Biochemist: How does a binder grip a surface that mixes greasy side chains with lysines and polar amides? That is the problem at this largely helical site on a bacterial UPF0033 domain-containing protein.

The target sequence is: MRIDARGLSCPQPVLMTKKGVAESPNGVEVLVDNMTACNNVKKFLKNAGFNVTVEEVGDEEFLISSSK

The starting binder, a 93-residue minibinder, is: SPEIEFLEDLLKNYEEEFKEKVRDDGPGPDIVKIYLAGFRKMLRLFRESGSPEELIKKLREFKEEISHSENEFVREFFIEIIDIYIKFLELDN

Structure prediction before any mutation:
Amino acid sequence: MRIDARGLSCPQPVLMTKKGVAESPNGVEVLVDNMTACNNVKKFLKNAGFNVTVEEVGDEEFLISSSK
Amino acid sequence: SPEIEFLEDLLKNYEEEFKEKVRDDGPGPDIVKIYLAGFRKMLRLFRESGSPEELIKKLREFKEEISHSENEFVREFFIEIIDIYIKFLELDN
């Protein structure tokens, strides 16, 4: 499952991520367009017990991937 | 509560982002003070709450209080934020 959270203000990207992991318990991919949202989503996923990787896919554009 | 601590950190980060945005192009200093007071009120609610249920109750009370604010932009800004945090807390994981 990939969640597009670009263009959303805090804390909306994290809410979308929480909804996404409820539907996909083995992990989600999340697109964000700023470092603040990236750090928040990453922290949420780590706290939820996922292994997390982050890839910068453009200028200030990040893809956060999670897995169990 | 780790969930409340996480949400408190989210709000702190948003307040800093707001401060940076208003330095370049924002409302006048009197309106900025009203926004900052709203942030400080919400942070206090997070710090004072011992459970998600207590925090939801306090956020609903603050939403009702701020719904009477004369400034439409401040009112709409905080109502939106409050609603998102309540939804996050109500979403059981």
């Amino acid at each position: 499952m990939r969640i597009d959270a670009r263009g959303l203000s805090c804390p909306q990207p994290v809410l979308m991520t929480k909804k996404g992991v409820a539907e996909s318990p083995n992990g989600v991919e999340v697109l964000v367009d700023n470092m603040t949202a990236c750090n928040n989503v990453k922290k949420f996923l780590k706290n939820a017990g996922f292994n997390v990787t982050v890839e910068e896919v453009g200028d200030e554009e990040f893809l956060i991937s999670s897995s169990k | 509560s780790p969930e409340i601590e996480f949400l408190e950190d989210l709000l702190k980060n948003y307040e800093e982002e707001f401060k940076e945005k208003v330095r370049d192009d924002g409302p006048g200093p009197d309106i900025v003070k009203i926004y900052l007071a709203g942030f400080r009120k919400m942070l206090r609610l997070f710090r004072e709450s011992g459970s998600p249920e207590e925090l939801i109750k306090k956020l609903r009370e603050f939403k009702e209080e701020i719904s009477h604010s004369e400034n439409e932009f401040v009112r709409e800004f905080f109502i939106e934020i409050i609603d998102i945090y309540i939804k996050f807390l109500e979403l059981d994981n």

Structural biologist: Every structure and outcome here is computed, and none is measured. The binder meets the target mainly through helices 1 and 4, covering nonpolar Pro11, Val14, Leu15 and Phe44, with the target's Lys18, Lys19 and Lys43 alongside. Each variant carries replacements in the template, meaning the best binder so far.

Biochemist: With Asn13→Gln and Lys87→Glu, how would the binder fare against the starting design?

Structural biologist: Likely better, so this becomes the template. Gln13 on helix 1 keeps the hydrogen bond to target Asn40. On helix 4, Glu87 still rests against target Leu15 and adds a salt bridge to Lys19, though binder Asp9 loses its own to Lys43. Putting an acid beside a lysine plausibly helps, but the replacements share the credit.

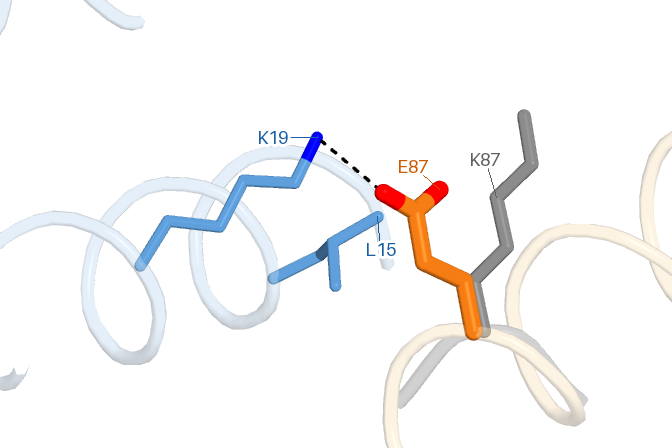
Lys87→Glu near Leu15 and Lys19, with the old side chain gray, the new one orange and target residues blue. Each close-up shows one of several predicted models, with close polar atoms joined by dashes; the text goes by what most predictions agree on, which may be fewer bonds.

Biochemist: Do Leu10→Met and Glu80→Phe sacrifice binding strength?

Structural biologist: No, predicted strength improves, and both are kept. Flexible Met10 on helix 1 retains leucine's contacts with target Pro11, Val14 and Asn40, but not Cys10. On helix 4, Glu80 only grazed target Gln12, whereas Phe80 lies against Ser9 and Gln12, perhaps burying more surface.

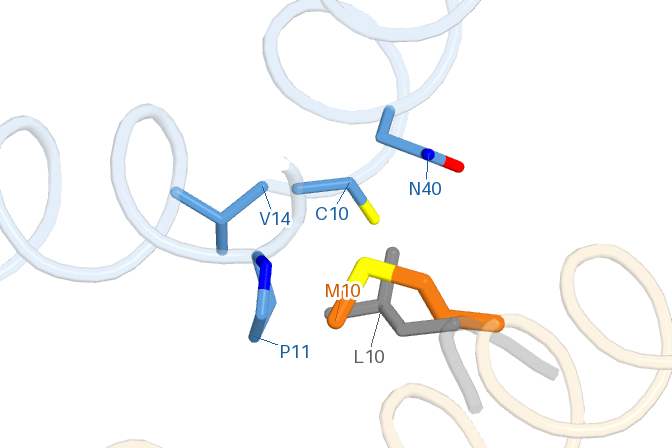
Leu10→Met with target Cys10, Pro11, Val14 and Asn40.

Biochemist: Does the variant with Phe6→Ile and Ile84→Asp outperform the template?

Structural biologist: No, it is predicted to underperform. Ile6 on helix 1 keeps target Lys43 and Phe44 but trades Val14 for Asn47. Asp84 on helix 4 hydrogen-bonds to target Gln12, yet puts a charge against nonpolar Pro11 and Leu15, which may be costly. Binder Phe80 also loses target Ser9.

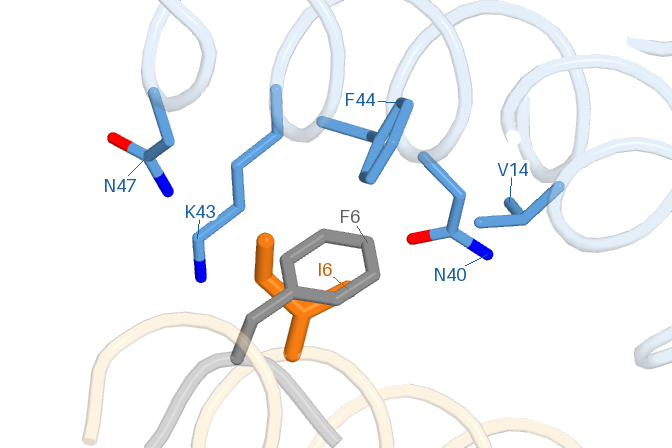
Phe6→Ile with target Val14, Lys43, Phe44 and Asn47.

Biochemist: What affinity change is expected for Glu3→Gln with Phe80→Leu?

Structural biologist: A large predicted decrease. On helix 1, the salt bridge from Glu3 to target Lys18 becomes a neutral hydrogen bond. The smaller Leu80 loses the ring's hold on target Ser9 and Gln12. Either loss could matter.

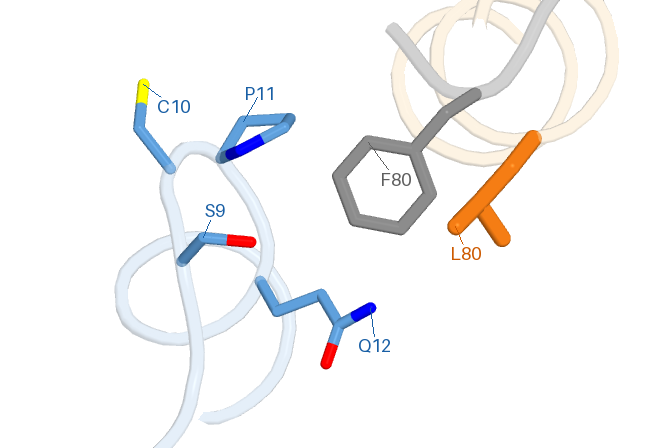
Phe80→Leu with target Ser9 and Gln12.

Biochemist: How would Ile84→Gly fare on its own?

Structural biologist: Likely better, and it joins the template. Ile84 sat against target Pro11, Gln12 and Leu15, which glycine hardly reaches, while binder Met10 gains target Cys10. Glycine usually destabilizes helices, and losing contacts explains no gain. Removing bulk may let the neighbours settle, but that is an inference.

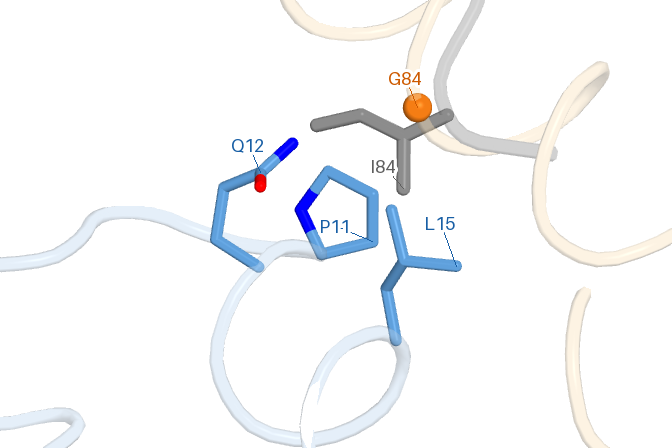
Ile84→Gly with target Pro11, Gln12 and Leu15.

Biochemist: Is binding strength sacrificed with Phe6→Asn and Gly84→Asn?

Structural biologist: Yes, heavily, in the prediction. Phe6 covered target Val14, Lys43 and Phe44, while Asn6 only brushes Lys43 and Asn47. Asn84 puts an amide against target Pro11 and Leu15. Both bring polar groups to greasy surfaces, and the return of binder Asp9's salt bridge does not compensate.

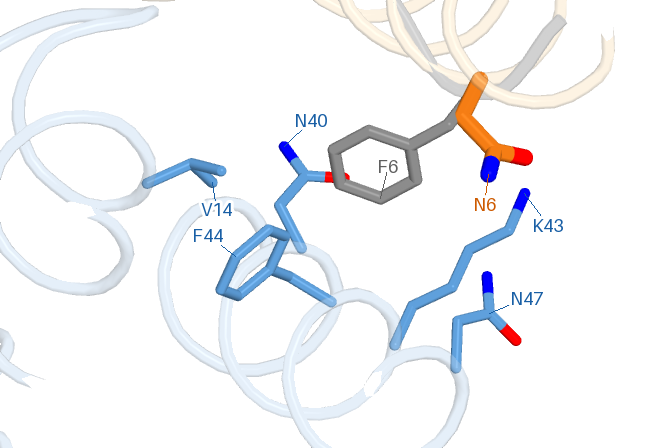
Phe6→Asn with target Val14, Lys43, Phe44 and Asn47.

Biochemist: Is it fair to say that Phe6→Ala with Gln13→Tyr beats the template?

Structural biologist: No, it is predicted to fall far behind. Alanine is nonpolar but seems too short to cover target Phe44, and merely skims Asn47. Gln13 by now only grazes target Thr36, Asn40 and Lys43, and tyrosine gains no firmer hold. Binder Met10 also loses target Cys10.

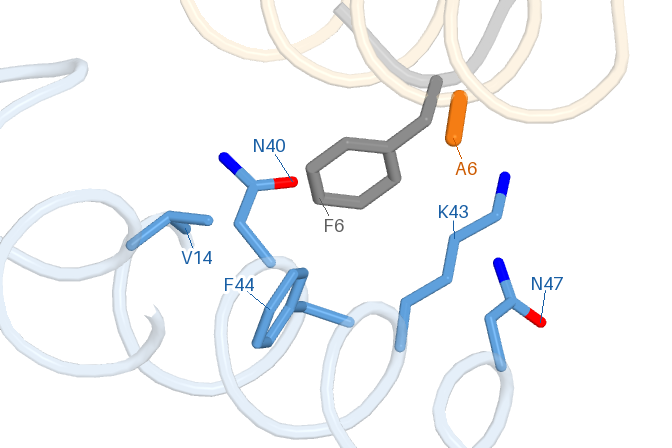
Phe6→Ala with target Val14, Lys43, Phe44 and Asn47.

Biochemist: What is the expected affinity change for Gly50→Lys?

Structural biologist: None to speak of, so the template stays. Neither residue in this binder loop makes lasting contact with the target, so the added charge presumably faces solvent. Binder Gln13 picks up target Thr36 without evident benefit.

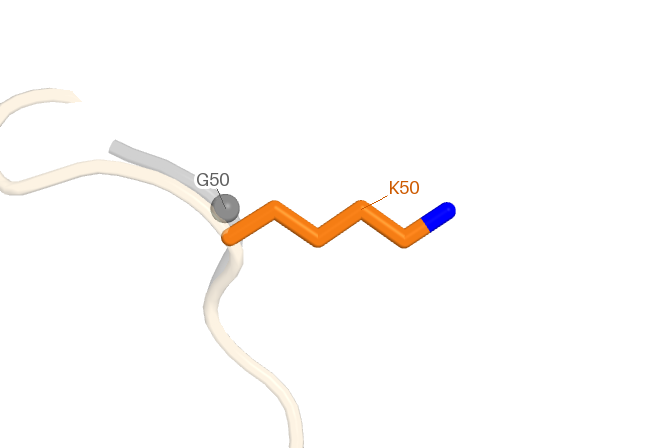
Gly50→Lys, with no target residue close enough to be drawn.

Biochemist: Were the binder to carry Phe6→Ser and Phe80→Asn, how would it compare?

Structural biologist: Likely worse. Ser6 gives up target Val14 and Phe44 and scarcely reaches Lys43, while Asn80 lets go of Ser9 and Gln12. Small polar groups probably cannot replace the surface those rings buried.

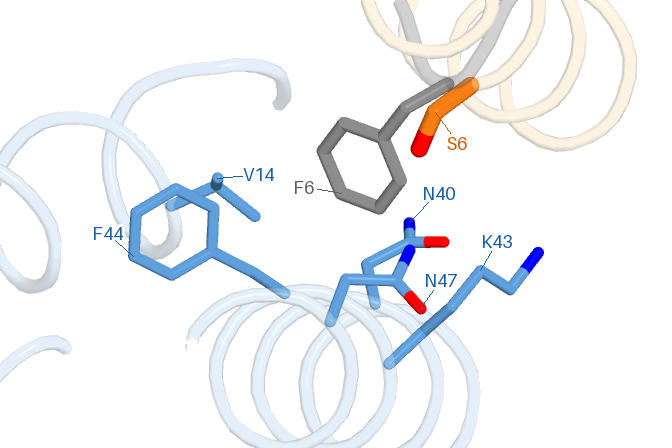
Phe6→Ser with target Val14, Lys43 and Phe44.

Biochemist: Do Met10→Gln and Ile81→Val cost binding strength?

Structural biologist: Yes, the predicted loss is large. Glutamine is about as long as methionine but polar, and it keeps target Pro11 and Asn40 while losing Cys10 and Val14. Position 81 on helix 4 only skirts the target's loop around Pro11 with either residue. I suspect position 10, though the pair cannot be separated.

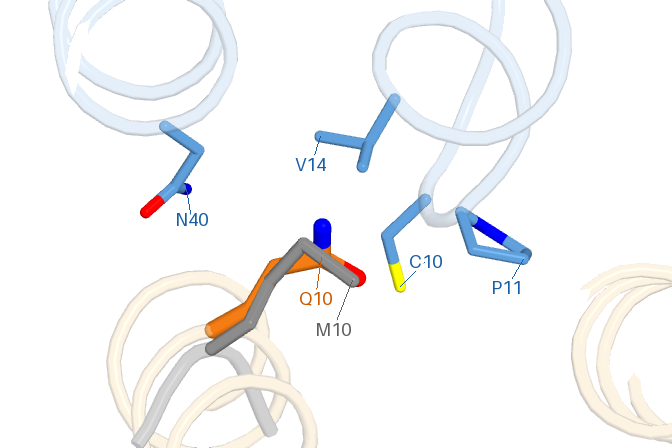
Met10→Gln with target Cys10, Pro11, Val14 and Asn40.

Biochemist: Does Gln13→Glu with Phe88→Gln outperform the template?

Structural biologist: No, it is predicted to do far worse, and no reliable bound arrangement emerges. In the template, Phe88 on helix 4 nestles against target Val14, Leu15, Lys18 and Phe44, while Gln13 is peripheral. Losing that ring is a plausible cause, but there are no new contacts to interpret.

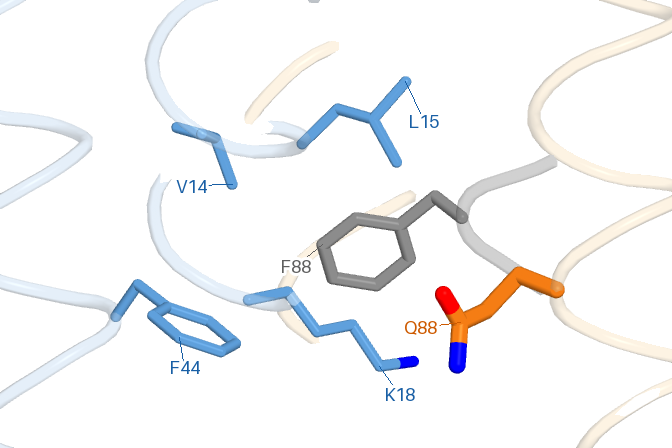
Phe88→Gln, laid onto the template's pose, with target Val14, Leu15, Lys18 and Phe44.

Biochemist: How is affinity expected to change with Met10→Ile and Asp92→Phe?

Structural biologist: The prediction is a steep decrease. Ile10 keeps target Cys10, Val14 and Asn40 but loses Pro11, so its branched shape may fit poorly. In the binder's tail, Phe92 leans on target Lys18, which Asp92 hardly met, but removes a negative charge near that lysine.

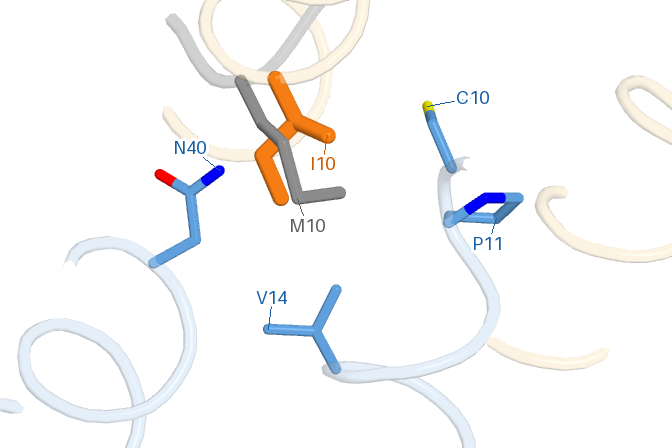
Met10→Ile with target Cys10, Pro11, Val14 and Asn40.

Biochemist: How would the binder fare with Met10→Arg and Asp92→Ile?

Structural biologist: Likely far worse, and the model cannot place it on the target with confidence. Arginine would bring a bulky, charged group to where methionine meets target Pro11 and Val14, and Ile92 again removes the acid near Lys18. Both explanations remain conjecture.

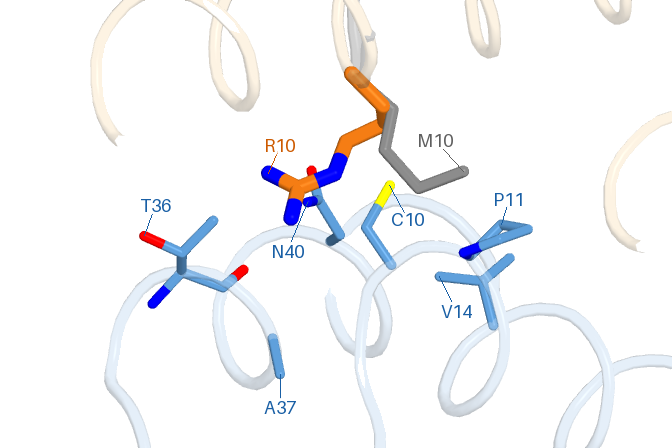
Met10→Arg, laid onto the template's pose, with target Cys10, Pro11, Val14 and Asn40.

Biochemist: Do Phe6→Trp and Met10→Thr give up binding strength?

Structural biologist: Yes, a great deal, by prediction. Trp6 meets target Val14, Lys43 and Phe44, just as phenylalanine did. Short, polar Thr10 loses target Pro11 and Val14 and only brushes Cys10 and Asn40. That is the clearer loss, although the larger ring may contribute.

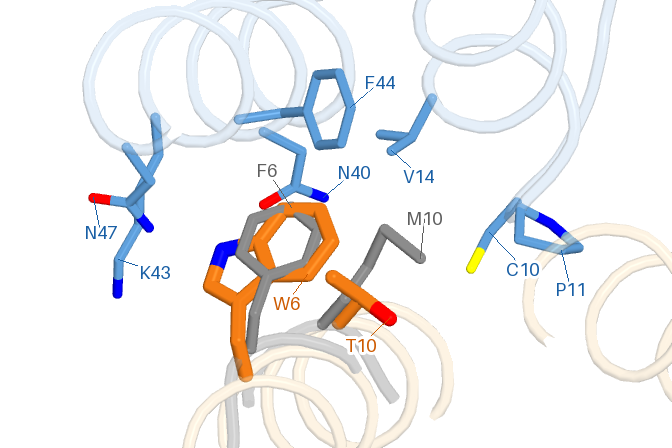
Phe6→Trp and Met10→Thr with target Cys10, Pro11, Val14, Asn40, Lys43 and Phe44.

Biochemist: Would Phe6→Gly with Glu87→Lys surpass the template?

Structural biologist: No, it is predicted to be much weaker. Gly6 has no side chain to offer target Val14, Lys43 or Phe44. Lys87 keeps target Leu15 but forfeits the salt bridge to Lys19, and may repel that lysine instead.

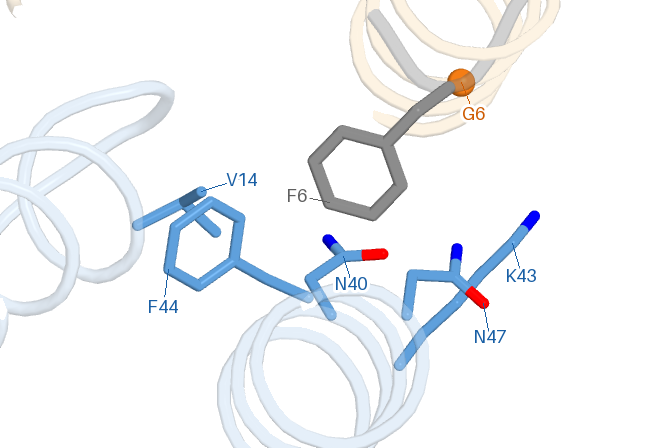
Phe6→Gly with target Val14, Lys43 and Phe44.

Biochemist: What happens to expected affinity with Phe6→Trp and Glu87→Leu?

Structural biologist: It drops sharply. Trp6 holds target Val14 and Phe44 but trades Lys43 for Asn40. Leu87 keeps target Leu15 and cannot pair with Lys19. The missing charge could be responsible, or tryptophan could be oversized, since both variants carrying it fare badly.

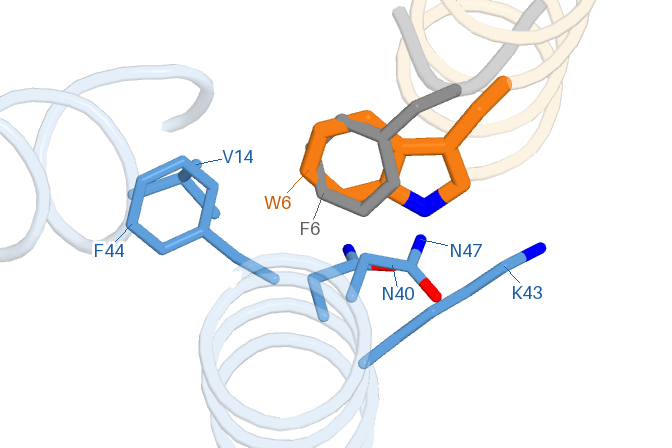
Phe6→Trp with target Val14, Asn40, Lys43 and Phe44.

Biochemist: How would Tyr14→Gln with Asp83→Ser compare?

Structural biologist: Likely on par, so neither is kept. Gln14 on helix 1 lies against target Cys10 as tyrosine did, suggesting that this contact needs no ring. Position 83 on helix 4 has no persistent target partner either way.

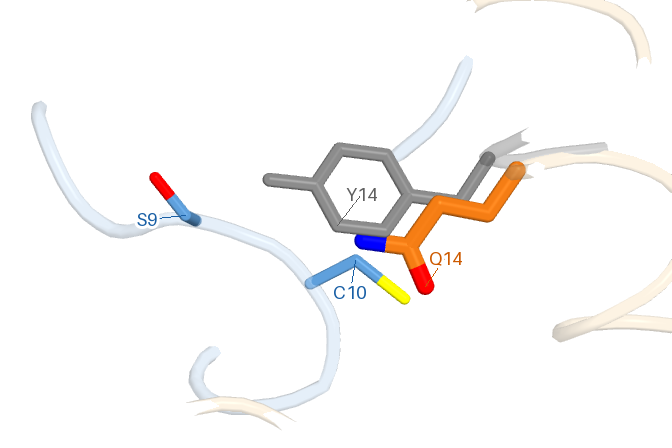
Tyr14→Gln with target Ser9 and Cys10.

Biochemist: Do Phe6→Leu and Tyr85→Phe sacrifice binding strength?

Structural biologist: No, predicted strength improves, and both enter the template. Leu6 keeps target Lys43 and Phe44 while releasing Val14, so neither that contact nor an aromatic ring seems essential there. Phe85 on helix 4 sheds a hydroxyl and stays against target Pro11. The contacts do not explain the gain, though leucine suits a helix and phenylalanine is easier to bury than tyrosine.

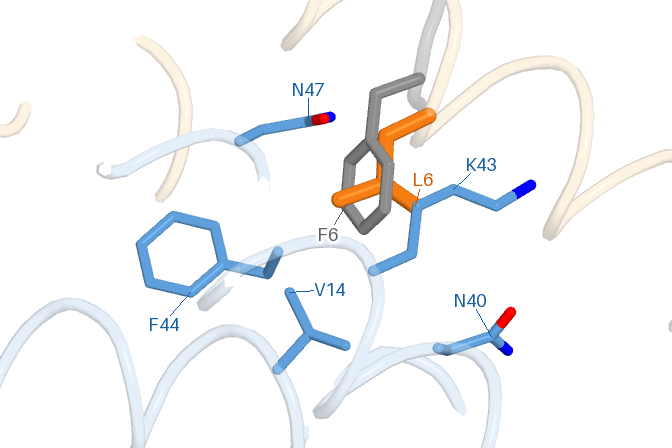
Phe6→Leu with target Val14, Lys43 and Phe44.

Biochemist: Which design is best overall?

Structural biologist: That last variant, predicted to bind far better than the start, with a confidently modelled interface. It carries Phe6→Leu, Leu10→Met, Asn13→Gln, Glu80→Phe, Ile84→Gly, Tyr85→Phe and Lys87→Glu.

Its sequence is: SPEIELLEDMLKQYEEEFKEKVRDDGPGPDIVKIYLAGFRKMLRLFRESGSPEELIKKLREFKEEISHSENEFVREFFIFIIDGFIEFLELDN

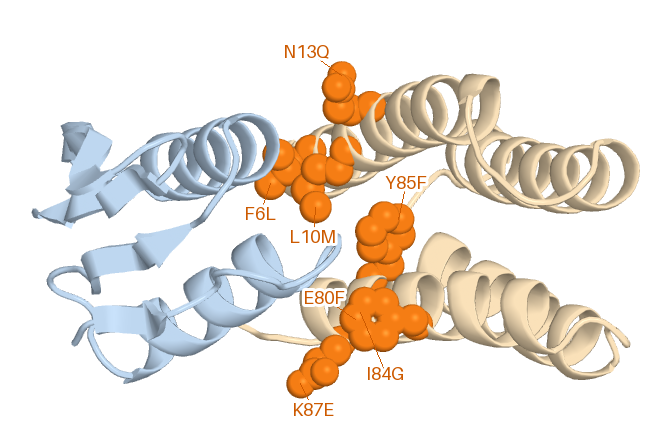
The final complex, with the target pale blue, the binder pale orange and side chains that differ from the start as orange spheres.

Biochemist: So what does this target want from a binder?

Structural biologist: The predictions favor a fitted nonpolar centre bordered by acids, though paired replacements leave most individual contributions uncertain. In the centre, binder Met10 spans target Cys10, Pro11, Val14 and Asn40, and Phe88 covers Val14, Leu15, Lys18 and Phe44. Binder position 6 suits leucine or phenylalanine against target Lys43 and Phe44. Phenylalanines at binder positions 80 and 85 meet the target's Ser9-to-Gln12 stretch, and glycine is preferred to isoleucine at 84.

Around that centre, binder Glu3, Glu87 and Asp9 pair with target Lys18, Lys19 and Lys43 respectively. The backbone at binder Phe88 and Leu91 also hydrogen-bonds to target Lys18, as Glu17 does to Thr36. Binder positions 14, 50 and 83 appear tolerant.

The predictions argue against tiny or polar residues at binder position 6, and perhaps isoleucine or tryptophan there. They also disfavor polar, charged or β-branched substitutes for Met10, removing the rings at 80 or 88, and stripping away the acids that face the target's lysines.